# Shaping a nanobody against an SgcJ/EcaC family oxidoreductase

The nanobody covered a patch of strands, bordered by a helix and loops, on a bacterial SgcJ/EcaC family oxidoreductase. This surface mixed hydrophobic side chains with polar and charged ones.

Target sequence: MTSLIRNAIGERERTFLTLTENDIIQLFDRWNKSLQTGNPDKVADNYAEDAILLPTRSNIPRTNRQEICNYFEHFLKQKPVAIVKMRVIRLSRYSAMDSGLYTFTLSQNGKLIEIPARYTFEYELINGQWLIVGHHSSIMPE

Starting nanobody sequence: QVQLVESGGGLVQAGGSLRLSCAASGSIFSMDRMGWYRQAPGKQRELVAAIYSFGSILYADSVKGRFTLSRDNAKNTVYLQMNSLKPEDTAVYYCNVIGRGEYWGQGTQVTVSS

Folding the sequences together gives this model.
């Protein structure tokens, strides 16, 4: 990542210090891999300390790390794995938004159950790390 | 654009084996999840096995230990090795690939006789 910087006569040579769409996909994958650990603290590490989570399987918003951990203590028991079905990424200088459709596969009573949902991840750069500051996930109404 | 070609279905006696193949052709940008569903007559389609690009593999309990999902990235092909087949495994099996889009095969019949 490089700002536009001019050549030797004062022109800036260019590159914005922003992530690519592929980098945002990797942040999603980091979150998704953390689900495979079965460890709520490792999942919560993807989130900023004061992140807001509106989770798929609870009506109660989570607004700090401890509340986010508490949600995942329960959710991880079903061994969730997400797969994105559709995605739109918007990049800004200091933030990124990844929105779309994903489907969780859960293990329930020996069967693989699929829960399609709509999602948004909002990321911000905080102390050199891109962290989730907002995560909304809602079950498909139809 | 992307086409999935399934093969390997057929008629087999209980206790036998079949190997299903699903070859993806066309411009596949990524394959984030590949897997197999099955649907028996009068039943809902169910996910049988899936493999994710990050390496996780999931199986329904009804097939664990009998079915093995694998992939060959060089050939853009996923395989379902089905051992110790039972009559309740009789179904149409569908390959599914999720990447830049979601793609389905036409289905291949597996019939397990007693």
């Amino acid at each position: 990542m490089t700002s536009l910087i001019r050549n030797a006569i004062g022109e800036r040579e260019r590159t914005f210090l922003t992530l690519t769409e592929n980098d945002i996909i990797q942040l999603f994958d980091r979150w998704n891999k953390s689900l495979q650990t079965g460890n709520p603290d490792k999942v919560a590490d993807n989130y900023a300390e004061d992140a807001i989570l509106l989770p798929t399987r609870s009506n109660i918003p989570r607004t700090n790390r401890q509340e986010i951990c508490n949600y995942f203590e329960h959710f991880l028991k079903q061994k969730p794995v997400a797969i994105v079905k559709m995605r739109v990424i918007r990049l800004s200088r200091y933030s990124a938004m990844d929105s779309g459709l994903y489907t969780f596969t859960l293990s329930q009573n020996g069967k693989l159950i699929e829960i399609p949902a709509r999602y948004t991840f909002e990321y911000e750069l905080i102390n050199g790390q891109w962290l989730i500051v907002g995560h909304h996930s809602s079950i498909m109404p139809e | 654009q992307v086409q999935l070609v399934e093969s390997g279905g057929g008629l087999v006696q209980a206790g036998g084996s079949l190997r299903l193949s699903c070859a993806a052709s066309g411009s596949i940008f990524s394959m984030d999840r590949m897997g197999w569903y099955r649907q028996a007559p009068g039943k809902q389609r169910e996910l049988v096995a899936a493999i994710y690009s990050f390496g996780s593999i999931l199986y329904a309990d009804s097939v664990k230990g009998r079915f093995t999902l694998s992939r060959d990235n060089a050939k853009n092909t996923v395989y379902l090795q089905m051992n110790s087949l039972k009559p309740e495994d009789t179904a149409v099996y569908y390959c599914n690939v999720i990447g830049r889009g979601e793609y389905w095969g036409q289905g291949t019949q597996v019939t397990v006789s007693s």

All structures were modeled, and every verdict on binding was computed from them rather than measured. Numbering is sequential along each chain, not by an antibody scheme, and residues belong to the nanobody unless assigned to the target.

## The binding loops across the strands and helix

The first design made the changes Y52T+Y59K in CDR2. Tyr52 had rested on target Val81 and Ile83 and hydrogen-bonded to target Thr105, while Tyr59 only grazed target Leu112. Predicted binding was greatly reduced, and no reliable complex emerged. Threonine may have been too small to replace the ring, though the two changes could not be separated.

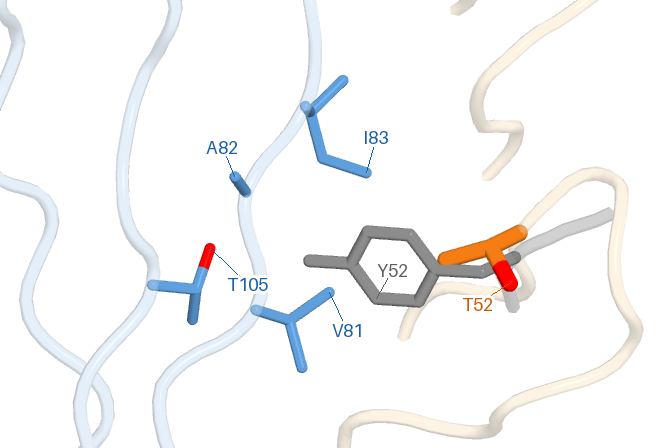
Y52T is shown with the old side chain gray, the new one orange, and target Val81, Ile83 and Thr105 blue. Only one of the repeated predictions is pictured each time, with dashes for its possible hydrogen bonds; only those that persist from model to model count as bonds in the text.

Y52T+L58K, again made from the starting design, paired that threonine with a change at Leu58, which had touched target Val81, Thr105 and Leu112. The calculation strongly disfavored it. The nanobody's placement became uncertain, plausibly because a ring was lost and a charge faced a largely hydrophobic surface.

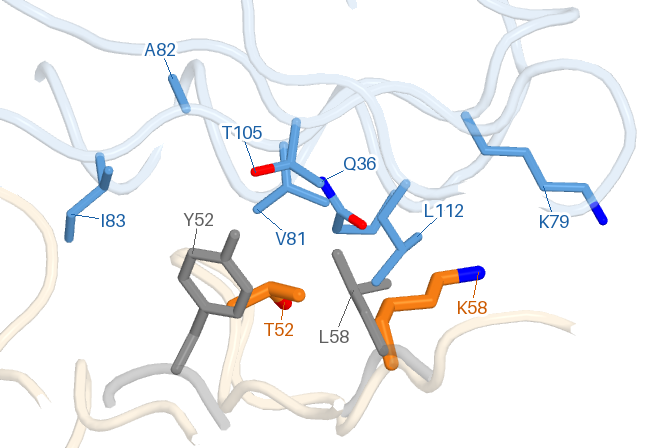
Y52T+L58K is laid onto the earlier pose beside target Val81, Ile83, Thr105 and Leu112.

R33Y+Y52I replaced both Tyr52 and CDR1's Arg33, which had lain against target Ile83 and formed a salt bridge with target Glu114. Computed binding went down sharply, with no dependable pose. Tyrosine cannot supply arginine's positive charge, which may have contributed.

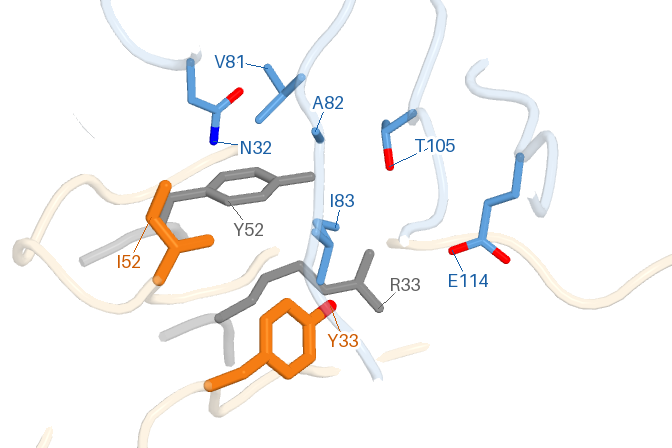
R33Y+Y52I appears with target Val81, Ile83, Thr105 and Glu114.

Y59E+I98L altered the peripheral Tyr59 and CDR3's Ile98, which had contacted target Ile83 and Lys85. This design was far inferior by the score. Without a trustworthy complex, contacts could not explain whether the new charge or leucine's different branching mattered.

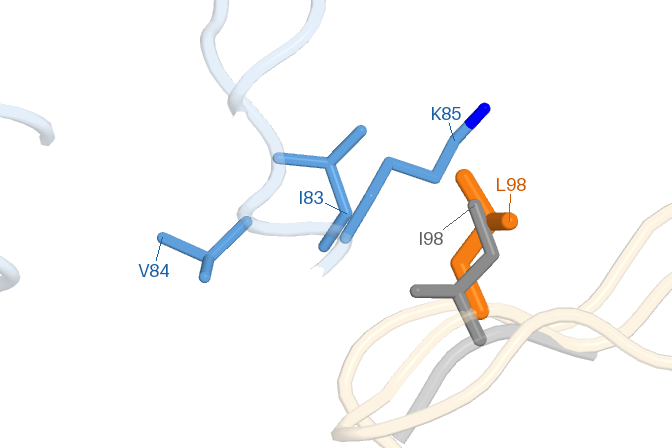
I98L is overlaid on the earlier pose near target Ile83, Val84 and Lys85.

F54D+E102L changed two separate parts of the interface. Phe54 had covered target Asn32, Lys33, Gln36 and Val81, and Glu102 had formed a salt bridge with target Lys85. Predicted binding fell steeply, and the pose was unresolved. Losing a broad aromatic contact and a charge pair together was a likely cause.

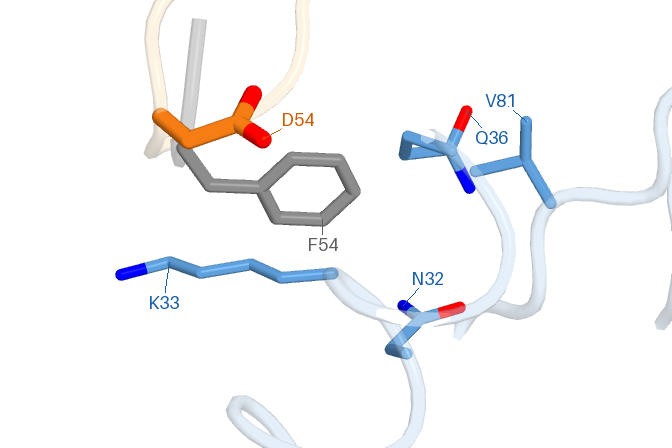
F54D is placed on the earlier pose among target Asn32, Lys33, Gln36 and Val81.

R33L+Y52F removed the charge facing target Glu114 and the hydroxyl of Tyr52, which had bonded to target Thr105. The pair was predicted to weaken binding greatly and gave no credible complex. Keeping a ring at position 52 was evidently insufficient in this combination.

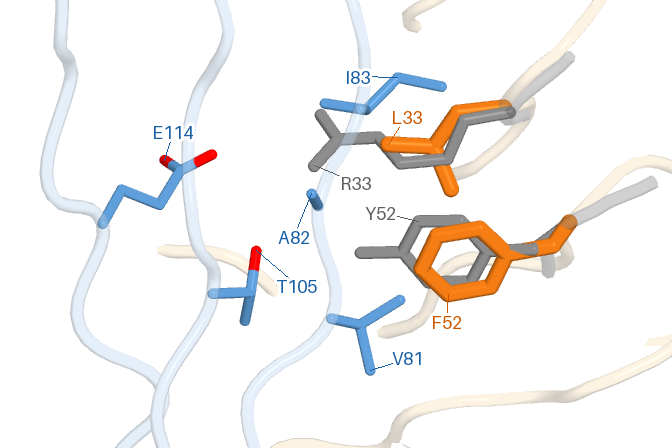
R33L+Y52F is superimposed on the earlier pose with target Val81, Ile83, Thr105 and Glu114.

R33E+Y52L changed the same two neighbors of target Ile83. Computed binding dropped far below that of the starting design. No pose could be trusted, but Glu33 might have repelled target Glu114.

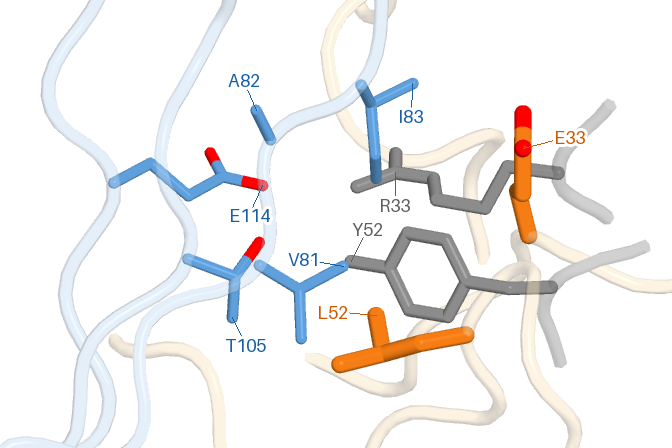
R33E+Y52L is drawn beside target Val81, Ile83, Thr105 and Glu114.

R33I+Y52F put a branched hydrophobic residue in place of target Glu114's salt-bridge partner, again alongside phenylalanine. It was heavily disfavored by the calculation, leaving the placement uncertain. Arginine's loss was a recurring suspect, although it had always come with a second change.

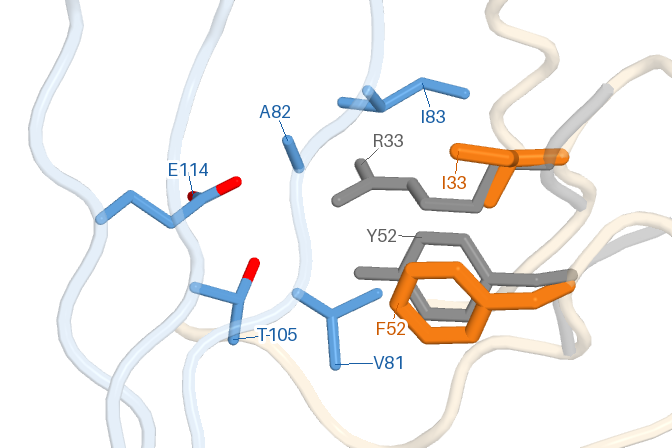
R33I+Y52F is laid onto the earlier pose near target Val81, Ile83, Thr105 and Glu114.

## CDR3 and the surface around target Lys85

D32Y+I98Q replaced Asp32, which had brushed target Ile83, and Ile98, which had met target Ile83 and Lys85. Predicted binding was much reduced, with no convincing complex. Either added bulk at position 32 or a neutral polar side chain at 98 could have been responsible.

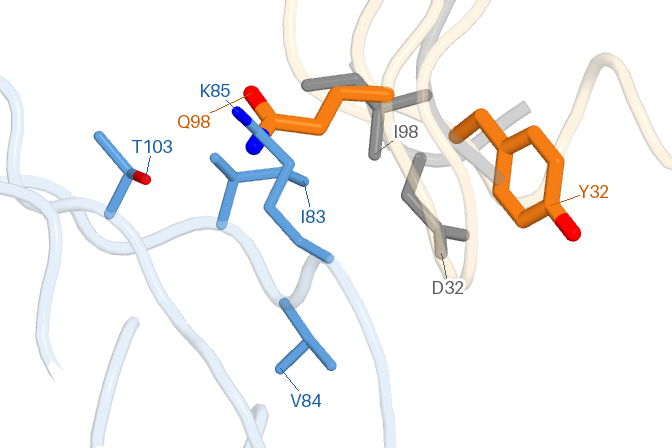
D32Y+I98Q is overlaid on the earlier pose with target Ile83, Val84, Lys85 and Thr103.

R33F+E102W put aromatic rings in place of the residues paired with target Glu114 and Lys85. By the score it was far inferior. The model offered no firm pose, perhaps because neither salt bridge could form.

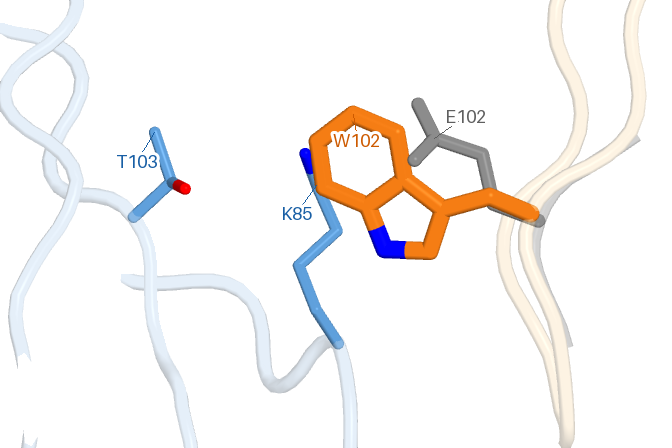
E102W is set on the earlier pose beside target Lys85 and Thr103.

Y59L+E102Y changed the residue skimming target Leu112 and the acid facing target Lys85. Computed binding went down a long way. The geometry was unreliable, but leaving that lysine without its charged partner may have been costly.

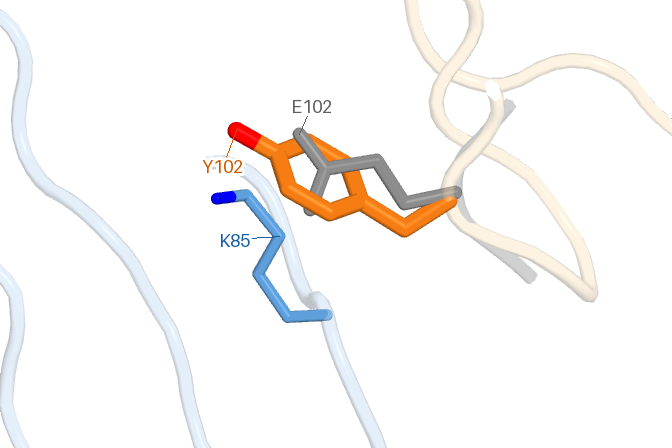
E102Y is superimposed on the earlier pose next to target Lys85.

F54Y+E102R added a hydroxyl to the ring against the target helix and reversed the charge paired with target Lys85. The calculation strongly disfavored this design and could not place it securely. Repulsion from the lysine was plausible, though a cost from the hydroxyl could not be excluded.

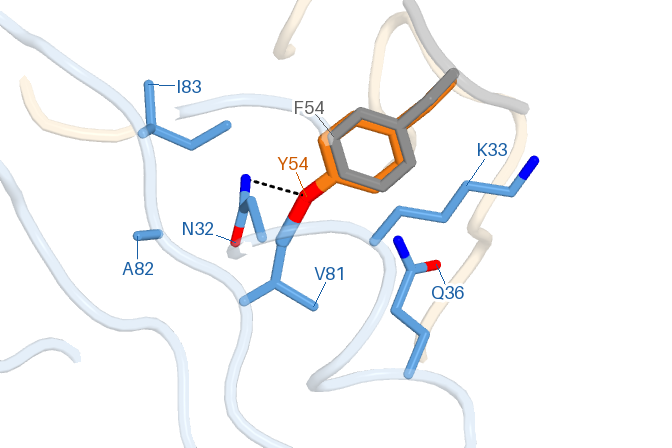
F54Y appears among target Asn32, Lys33, Gln36 and Val81.

L58M+E102T replaced the leucine on target Val81, Thr105 and Leu112, along with the glutamate bridging to target Lys85. Predicted binding was reduced, though less severely. Met58 kept leucine's contacts, whereas Thr102 scarcely reached the lysine. Asp32 settled against target Ile83 and Arg33 gained a hydrogen bond to target Thr105, apparently too little to offset the lost salt bridge.

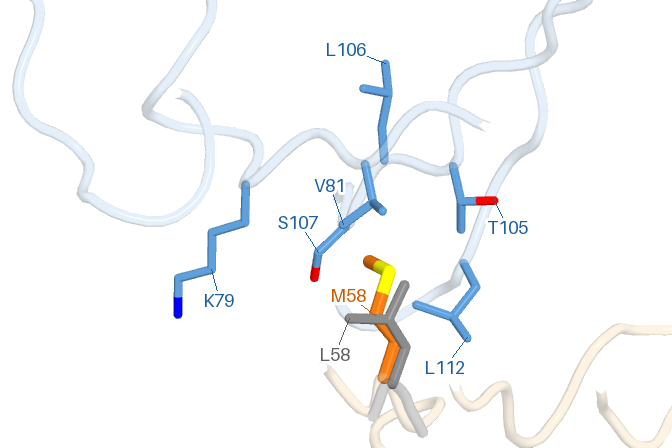
L58M is shown with target Val81, Thr105, Leu106 and Leu112.

## CDR2 and its neighbors over the strands

Y52N+Y59T exchanged two tyrosines for small polar residues, one over target Val81, Ile83 and Thr105, the other near target Leu112. It was predicted to weaken binding greatly. No reliable complex formed, consistent with a need for a ring at position 52. The starting design remained the best design so far.

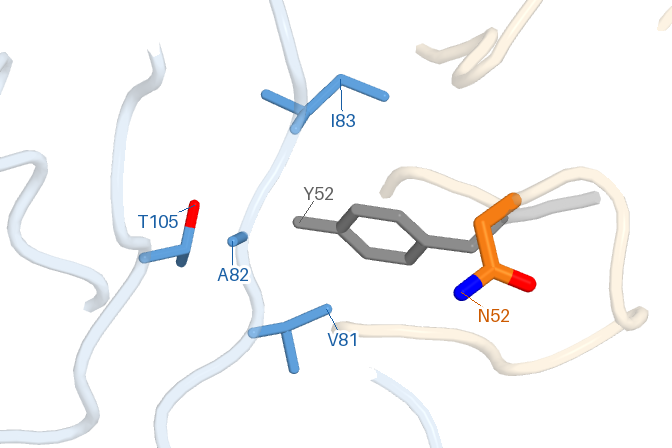
Y52N is laid onto the earlier pose beside target Val81, Ile83 and Thr105.

S56V+L58M changed Ser56, which had only just reached target Gln36, and Leu58 on target Val81, Thr105 and Leu112. Predicted binding was greatly improved, and both changes were carried forward. Val56 now rested against target Gln36, and Met58 preserved leucine's contacts. Framework Leu47 gained contact with target Glu114, while Glu102 kept its salt bridge to target Lys85 but lost close packing there. Valine's extra nonpolar bulk probably fitted the helix better, although neither change was tested alone.

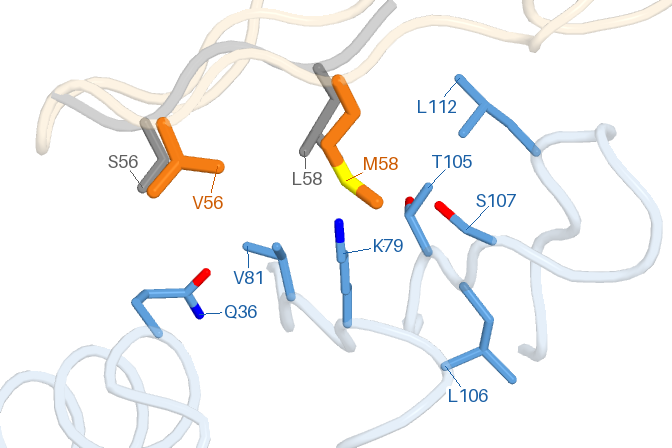
S56V+L58M is drawn with target Gln36, Val81, Thr105 and Leu112.

On this new background, Y59W+I98V enlarged the ring grazing target Leu112 and shortened the side chain on target Ile83 and Lys85. Predicted binding was essentially unchanged, so neither change was kept. Trp59 remained peripheral and Val98 retained isoleucine's partners, which may explain the tolerance. New packing of Met58 against target Leu106 and Glu102 against target Lys85 brought no evident net benefit.

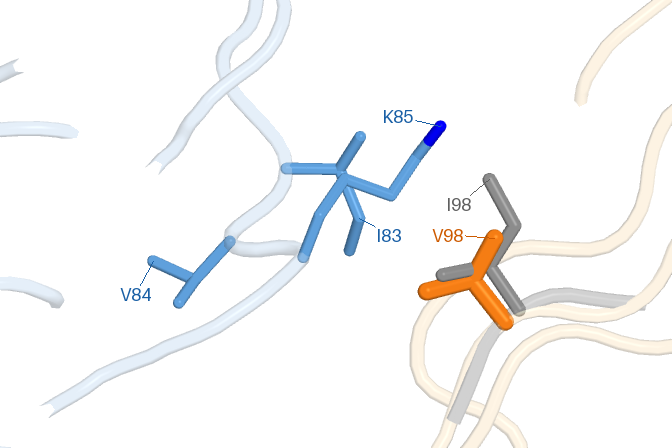
I98V appears beside target Ile83, Val84 and Lys85.

Y52F+I98D was also made from the best design so far, in which Tyr52 touched target Val81 and hydrogen-bonded to target Thr105, and Ile98 contacted target Ile83 and Lys85. Computed binding went up, and both changes were kept. Phe52 lay across target Val81, Ile83 and Thr105, Arg33 now supplied a hydrogen bond to that threonine, and Met58 reached target Leu106. Asp98 retained isoleucine's contacts and formed a salt bridge with target Lys85 as Glu102 lost its own.

These gains seemingly outweighed Asp98's closeness to the like-charged target Glu114 and the loss of Tyr37 and Leu47 packing on that glutamate. Neither change could be credited alone, but Phe52 may have been acceptable here because Arg33 was still present to bond with the threonine.

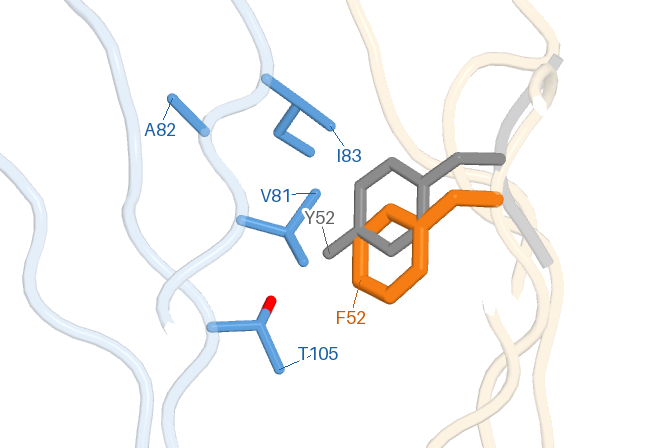
Y52F is shown against target Val81, Ala82, Ile83 and Thr105.

## The interface as a whole

The best design overall carried Y52F+S56V+L58M+I98D. It was far superior to the start by the score, and its interface was predicted with confidence.

Final nanobody sequence: QVQLVESGGGLVQAGGSLRLSCAASGSIFSMDRMGWYRQAPGKQRELVAAIFSFGVIMYADSVKGRFTLSRDNAKNTVYLQMNSLKPEDTAVYYCNVDGRGEYWGQGTQVTVSS

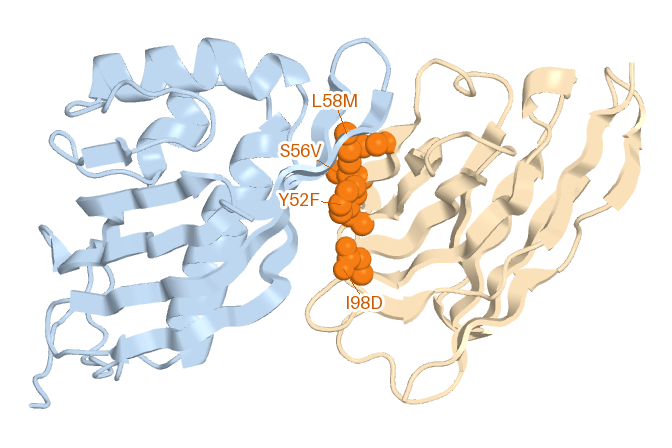
The final complex is shown with the target pale blue, the nanobody pale orange, and side chains that differ from the start as orange spheres.

The predictions favored hydrophobic cover over the target's strands, with a ring at position 52 on target Val81, Ile83 and Thr105, and Met58 on target Thr105, Leu106 and Leu112. At the helix they favored Phe54 and a small hydrophobic residue at 56, both against target Gln36.

They also favored complementary charges: Arg33 for target Glu114, and a CDR3 acid for target Lys85, with Asp98 making that bridge in the final design. Further hydrogen bonds, from positions never varied, joined Tyr37 to target Glu114, the Asp61 backbone to target Gly110, and the Gly99 backbone to target Lys85.

The calculation disfavored designs that replaced Arg33 or Glu102, removed the ring at 52, or put a charge at 54 or 58. Position 59 made little contact, yet only tryptophan appeared in a tolerated replacement. Because every design changed two residues, these preferences remained inferences from pairs.